# Exploring a minibinder's interface with a Streptomyces STAS domain protein

The target, a STAS domain-containing protein from Streptomyces: MAAFPFAPHVLPLPAETPHTVCLALVGDLDHEVGDEVLRQVLHALRGGEDVRDLRLDCQDLGAVDSAGLAVLLQIHRHTSADGTGFHLDHVGPRLERLLRITGTYEYLTTPQQAAPSAGPTGAAGAAEEDSGTLDSGA

The starting minibinder, 68 residues long: SNRRRRRSSFLSDEELLRIIEREIRSFEYLKKVVEELIEEGDDEQLRVILRNIERRLERLYRLKEELS

Structure prediction before any mutation:
């Protein structure tokens, strides 16, 4: 148990696959707790042996503001630098909306495609950006 | 005309302004983090994210000005 005066924001979960660190994010994620959450997640990654995947379970995650999203981006950068897979599980509708408004949804949810060397067939969908303009409306 | 529902019984203009100011601070922090990430390794997806954040901040700044 951490020495903090209230409930932990990051809780270990049983991993169902080897080489995977599973952590629950619990409660609100904002600027007040963001640095601590980042520190706890990175500590858990360093404490694991041969970690290949990080799964962040968002089922009990409360409100996330843009400062909390910054924490997720920082975690994602760290895992990308180490070649560790990054996964957000049970993303609720409020977090999903924030990810889409900011344009971070694909950045945070697209797996690194290093594993499938589907060959150099490169059947290029040479589709240019049809709508060069964003449809984000805003 | 000021026929808009002010929700005076639920949110005052001062409370709404505090909410907007908190959102601005949060997006300014996010912008700083994204800028630092771009400096560490430029990425087209990160630049798109930065642009979206800037557009959101522009809207928040305008809304703050309208309420002040």

The site on the target is mostly helical. Leu69, Ala70 and Leu73 form a nonpolar strip, with Asp65, Ser66 and Ala67 at one end and Gln74 and Arg77 at the other. The binder's first helix follows this strip, while its second meets a neighboring stretch of the target, from Ile101 to Tyr107.

All structures and outcomes here are computed, with no experimental confirmation. Each step is compared with the baseline, the best design so far. Residues below belong to the binder unless assigned to the target.

## Step 1: S26E and Y29A

With S26E and Y29A, predicted affinity decreases sharply. Ser26 hydrogen-bonds to target Asp65 and Ser66, and Tyr29 covers target Ala67 and Ala70, but their replacements only graze the surface. Glutamate may be repelled by the aspartate, and alanine is probably too short to stand in for the ring.

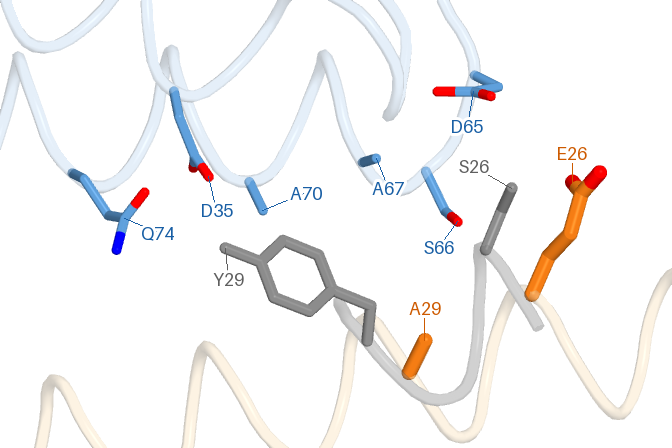
S26E and Y29A near target Asp65, Ser66, Ala67 and Ala70, with old side chains gray, new ones orange and target residues blue. In every panel, a dashed line is a polar contact in that particular model; the text follows the consensus of the predictions, so the two can differ.

## Step 2: L30T and E40R

The L30T and E40R variant is predicted to bind far worse. Leu30 nestles against target Ser66, Leu69 and Ala70; threonine hydrogen-bonds to the serine but no longer reaches the leucine. Arg40 gives up Glu40's salt bridge with target Arg77. The new hydrogen bonds apparently cannot repay these losses.

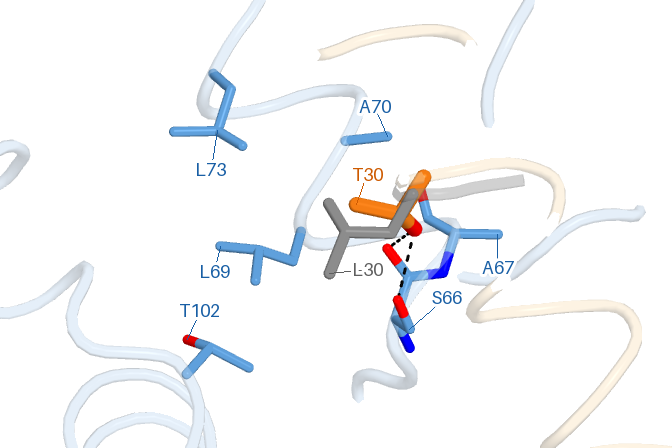
L30T beside target Ser66, Leu69 and Ala70.

## Step 3: E44Q and L46F

Introducing E44Q and L46F in the second helix is computed to be strongly unfavorable. Position 44 has no lasting target contact in either form. Phe46 keeps leucine's contact with target Tyr107 and adds target Arg77, so the contacts do not explain the decline.

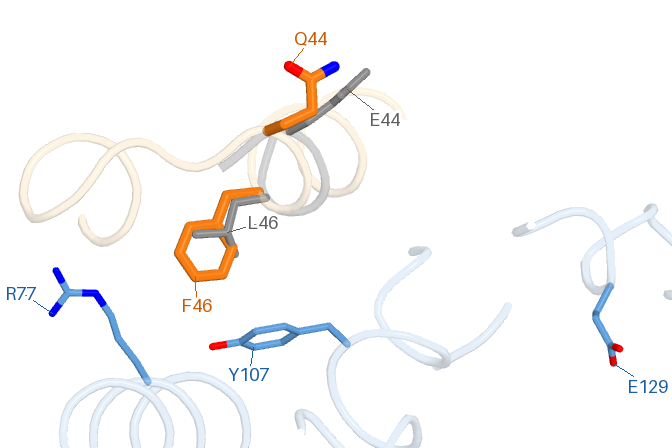
L46F and E44Q with target Arg77, Tyr107 and Glu129.

## Step 4: L30V and E40K

Together, L30V and E40K are predicted to diminish binding greatly. The binder can no longer be placed reliably, so its new contacts are unknown. Plausibly, valine fits the nonpolar strip less well than leucine, while lysine brings a like charge toward target Arg77.

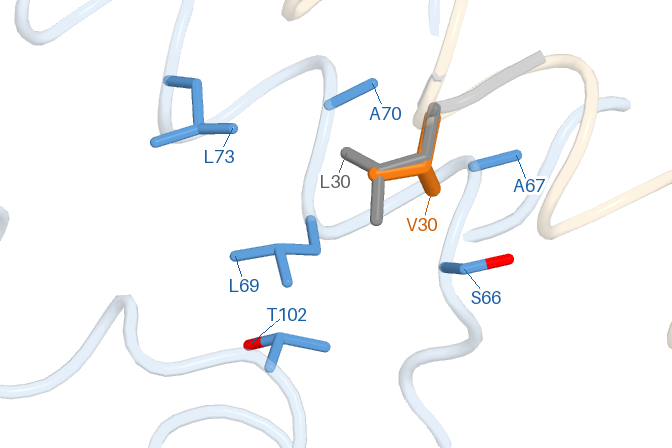
L30V overlaid on the earlier design's pose, near target Ser66, Leu69 and Ala70.

## Step 5: Y29R and V34M

Predicted affinity decreases with Y29R and V34M. Arg29 forms a salt bridge with target Asp35 but lacks tyrosine's contact with target Ala70. Met34, like valine, only brushes target Leu73, and nearby Leu37 loses its packing against that residue and its hydrogen bond to target Arg77. These losses may outweigh the added charge pair.

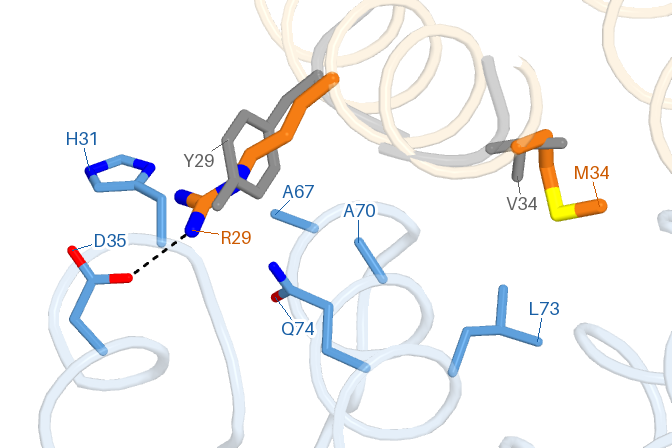
Y29R and V34M with target Asp35, Ala67, Ala70 and Leu73.

## Step 6: F27Y and L37M

The design carrying F27Y and L37M is predicted to bind better, and it becomes the baseline. Met37 retains leucine's contacts with target Leu73 and Arg77 and also reaches target Tyr107, probably because its chain is longer and more flexible. Tyr27 stays against target Ser66 but leaves target Thr102.

Elsewhere, Tyr29 gains a hydrogen bond to target Gln74, Ser26 meets target Ala67, and Ile49 meets target Gly103. The interface seems to settle differently, and either replacement could be responsible.

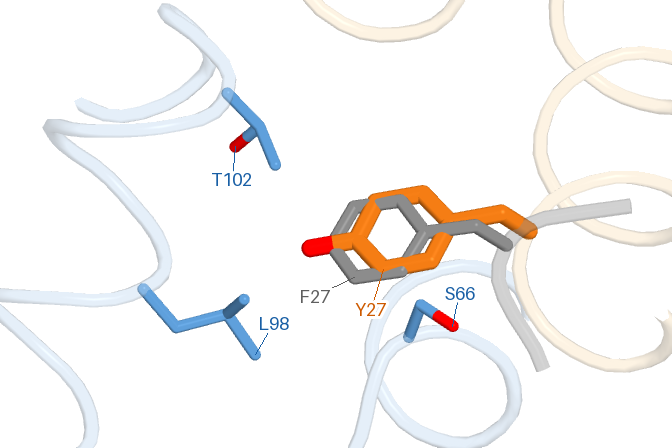
F27Y beside target Ser66, Leu98 and Thr102.

## Step 7: R22Q and I49M

R22Q and I49M leave predicted affinity about the same, so neither is kept. Position 22 makes no steady contact before or after. Met49 rests on target Thr104 and Tyr107 as isoleucine does, though it loses target Gly103, suggesting that either nonpolar chain can serve here.

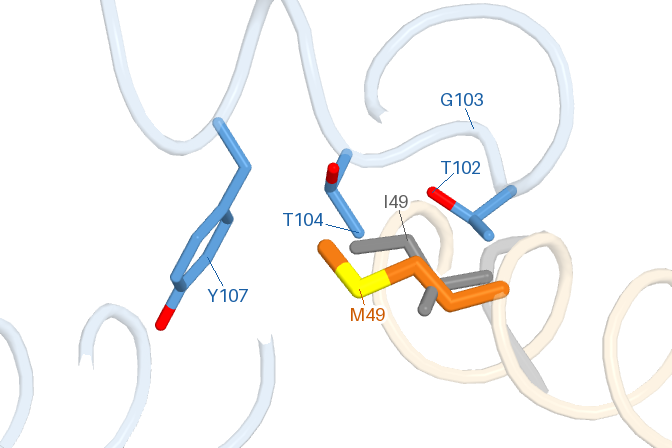
I49M near target Gly103, Thr104 and Tyr107.

## Step 8: S26R and L30I

Combining S26R with L30I is computed to be highly unfavorable, and no dependable bound arrangement emerges. Ser26 sits close to target Ser66 and Ala67, where arginine may be too bulky. Isoleucine matches leucine's size but branches nearer the backbone, which could spoil the fit at position 30.

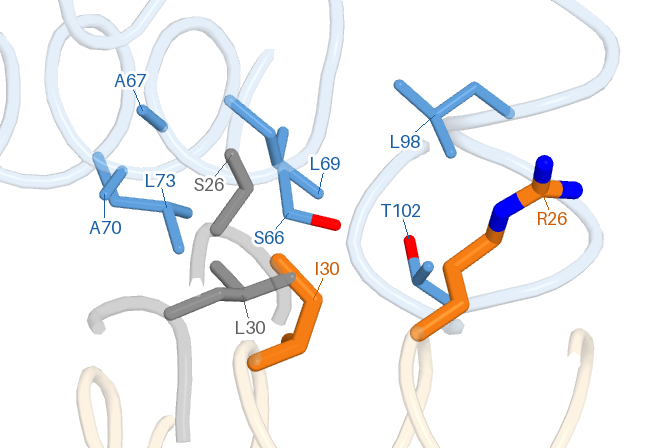
L30I and S26R with target Ser66, Ala67, Leu69 and Ala70.

## Step 9: R25I and L30F

After R25I and L30F, predicted affinity decreases steeply. Neither residue at position 25 steadily engages the target. Phe30 keeps leucine's partners and adds target Leu73, so lost contact is not the explanation. The rigid ring may instead change how the helix sits.

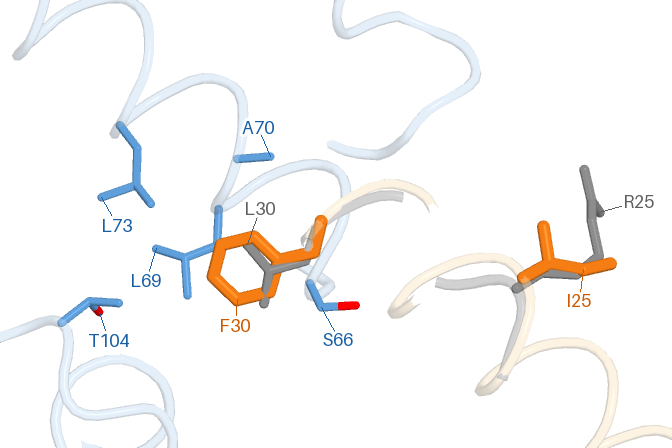
L30F and R25I, with the old binder overlaid on the new pose, near target Leu69, Ala70 and Leu73.

## Step 10: L30Q and V34D

L30Q with V34D is predicted to bind much worse, and the binder's placement becomes uncertain. In the baseline, Leu30 lies on the nonpolar strip and Val34 skims target Leu73. An amide and a carboxylate would probably pay a price for shedding water against this surface.

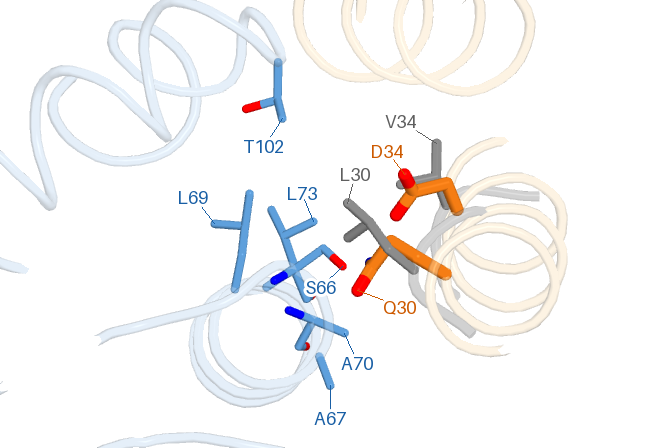
L30Q and V34D overlaid on the earlier design's pose, near target Leu69, Ala70 and Leu73.

## Step 11: M37W and R56M

The replacements M37W and R56M are predicted to diminish binding severely. No trustworthy complex is available to inspect. Tryptophan may be too large for Met37's place among target Leu73, Arg77 and Tyr107, although changing Arg56, which leans on target Ile101, could also contribute.

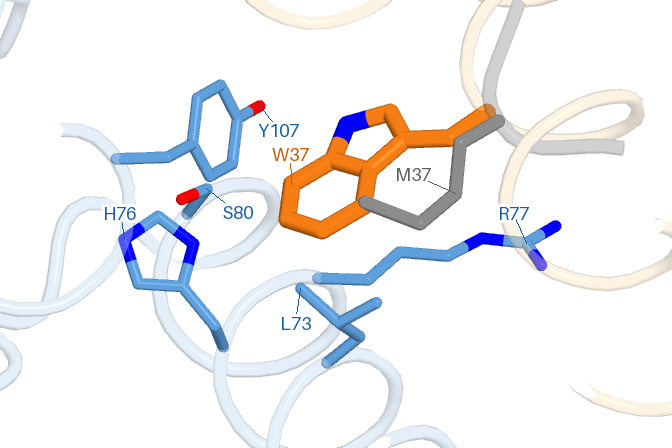
M37W among target Leu73, His76, Arg77 and Tyr107.

## Step 12: L30F and E40D

Pairing L30F with E40D produces a large decrease in predicted affinity. Phe30 adds target Leu73 and Thr102 to leucine's contacts, while Ser26 exchanges packing on target Ala67 for new hydrogen bonds. Asp40, like Glu40 in this baseline, hardly reaches target Arg77. The contacts offer no clear cause, but the parallel with step 9 casts suspicion on phenylalanine.

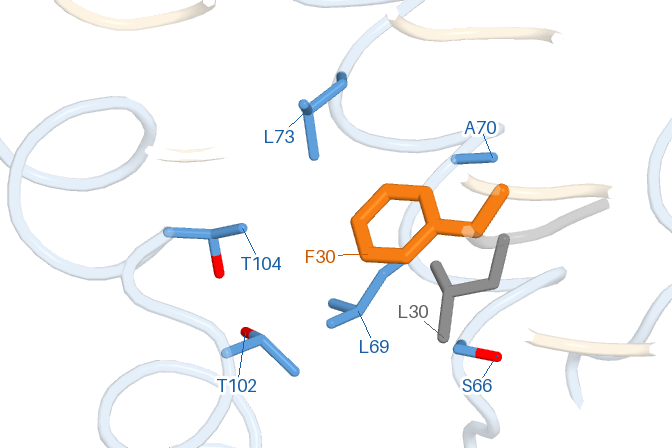
L30F beside target Leu69, Ala70, Leu73 and Thr102.

## Step 13: Y27H and M37D

With Y27H and M37D, the design is predicted to bind far worse. His27 still touches and hydrogen-bonds to target Ser66. Asp37 remains against target Arg77 but loses target Leu73 and Tyr107. Even beside an arginine, nonpolar reach appears more useful here than a short acidic side chain.

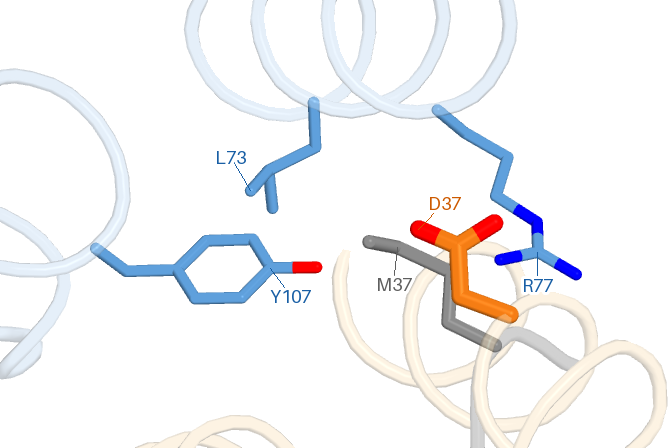
M37D with target Leu73, Arg77 and Tyr107.

## Step 14: E23F and S26H

E23F and S26H are computed to be very unfavorable, leaving the binding geometry unresolved. Glu23 is peripheral in the baseline, just grazing target Ser66, whereas Ser26 hydrogen-bonds to it. Histidine may crowd this spot, as the other large replacements for Ser26 might.

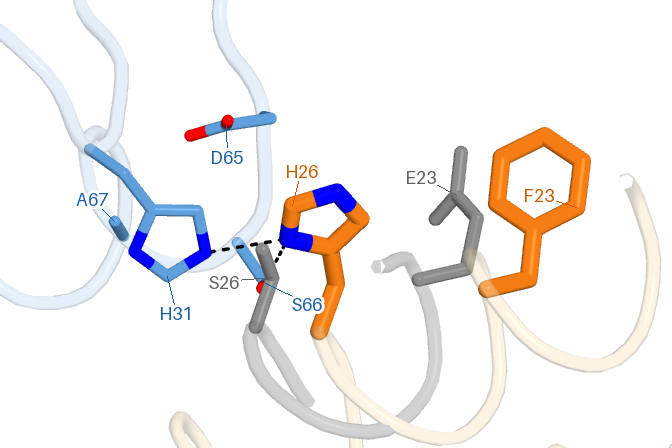
S26H and E23F near target Asp65, Ser66 and Ala67.

## Step 15: Y27F and E40F

Predicted affinity decreases greatly with Y27F and E40F. Phe27 keeps its hold on target Ser66, and position 40 remains only marginally in touch with target Arg77. However, the contacts that Ser26, Tyr29 and Ile49 gain in step 6 disappear. Tyr27's hydroxyl may support that arrangement indirectly, though removing the negative charge at position 40 could matter too.

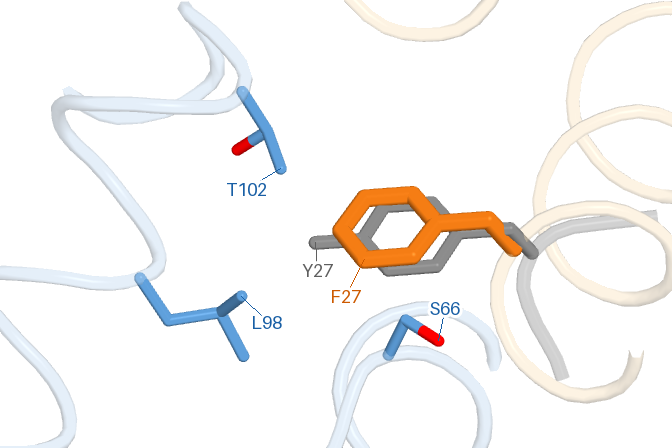
Y27F beside target Ser66, Leu98 and Thr102.

## Step 16: Y29I and L30K

Y29I and L30K are predicted to diminish binding drastically, and the variant has no well-defined position on the target. Isoleucine cannot reproduce Tyr29's side-chain hydrogen bond to target Gln74, and lysine would presumably carry a charge onto the nonpolar strip.

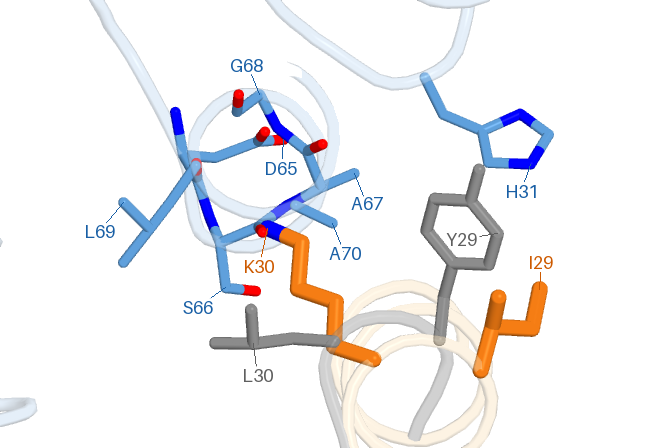
L30K and Y29I overlaid on the earlier design's pose, near target Ser66, Ala67, Leu69 and Ala70.

## Step 17: I49M and R56E

With I49M and R56E, predicted affinity increases, and both replacements are kept. Met49 holds on to target Thr104 and Tyr107 while trading target Gly103 for Leu73, reaching across to the nonpolar strip. Glu56 lies against target Ile101 just as arginine does.

Because I49M brings no gain alongside R22Q in step 7, the charge reversal may contribute, alone or together with methionine. The contacts at position 56 do not show why.

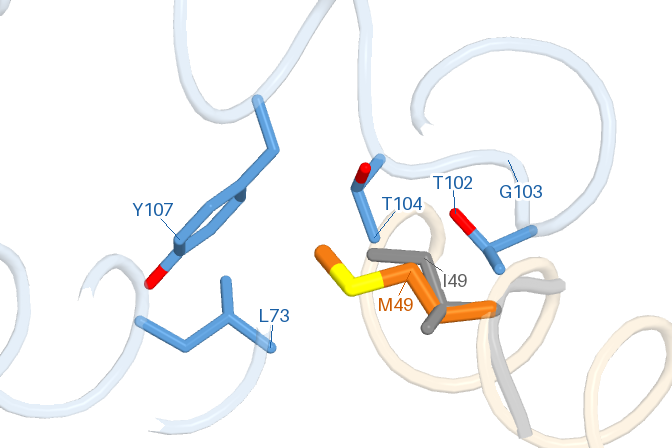
I49M with target Leu73, Gly103, Thr104 and Tyr107.

## The resulting design

The best design carries F27Y, L37M, I49M and R56E and is predicted to bind far better than the starting one. In its confidently modelled interface, Glu36 and Glu40 form salt bridges with target Arg77, and Tyr27 touches target Thr102. Met49 now covers target Leu73 in place of Met37.

Its sequence: SNRRRRRSSFLSDEELLRIIEREIRSYEYLKKVVEEMIEEGDDEQLRVMLRNIERELERLYRLKEELS

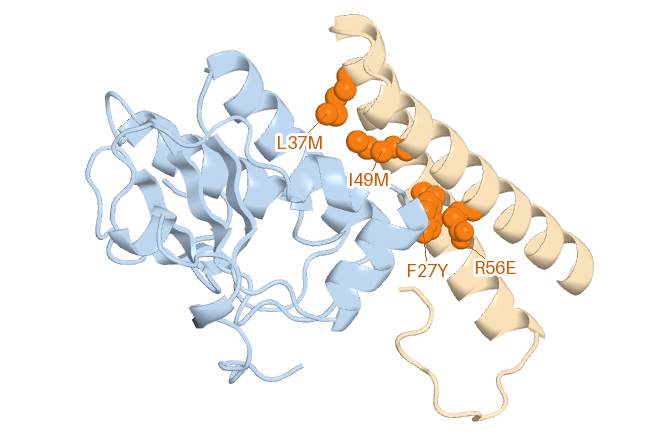
The whole final complex, with the target pale blue, the binder pale orange and the side chains that differ from the start as orange spheres.

## What this target wants from a binder

Every step changes a pair of residues, so preferences at single positions are inferences. On the first helix, the predictions favor a small serine at 26 and a tyrosine at 27 beside target Ser66, another tyrosine at 29 spanning target Ala67, Ala70 and Gln74, and leucine at 30 on the nonpolar strip. Val33 continues that packing. Farther along, they favor a flexible, nonpolar methionine at 37 and glutamate at 40, near target Arg77.

On the second helix, the predictions favor leucine at 46 against target Tyr107, and methionine at 49 combined with glutamate at 56.

They argue against enlarging Ser26, removing Tyr29's ring, changing Leu30's shape or polarity, placing tryptophan or aspartate at 37, and replacing Glu40. Designs with phenylalanine at 30 or 46 reach additional target residues yet are predicted to bind far worse, so a close fit appears to count for more than added contact.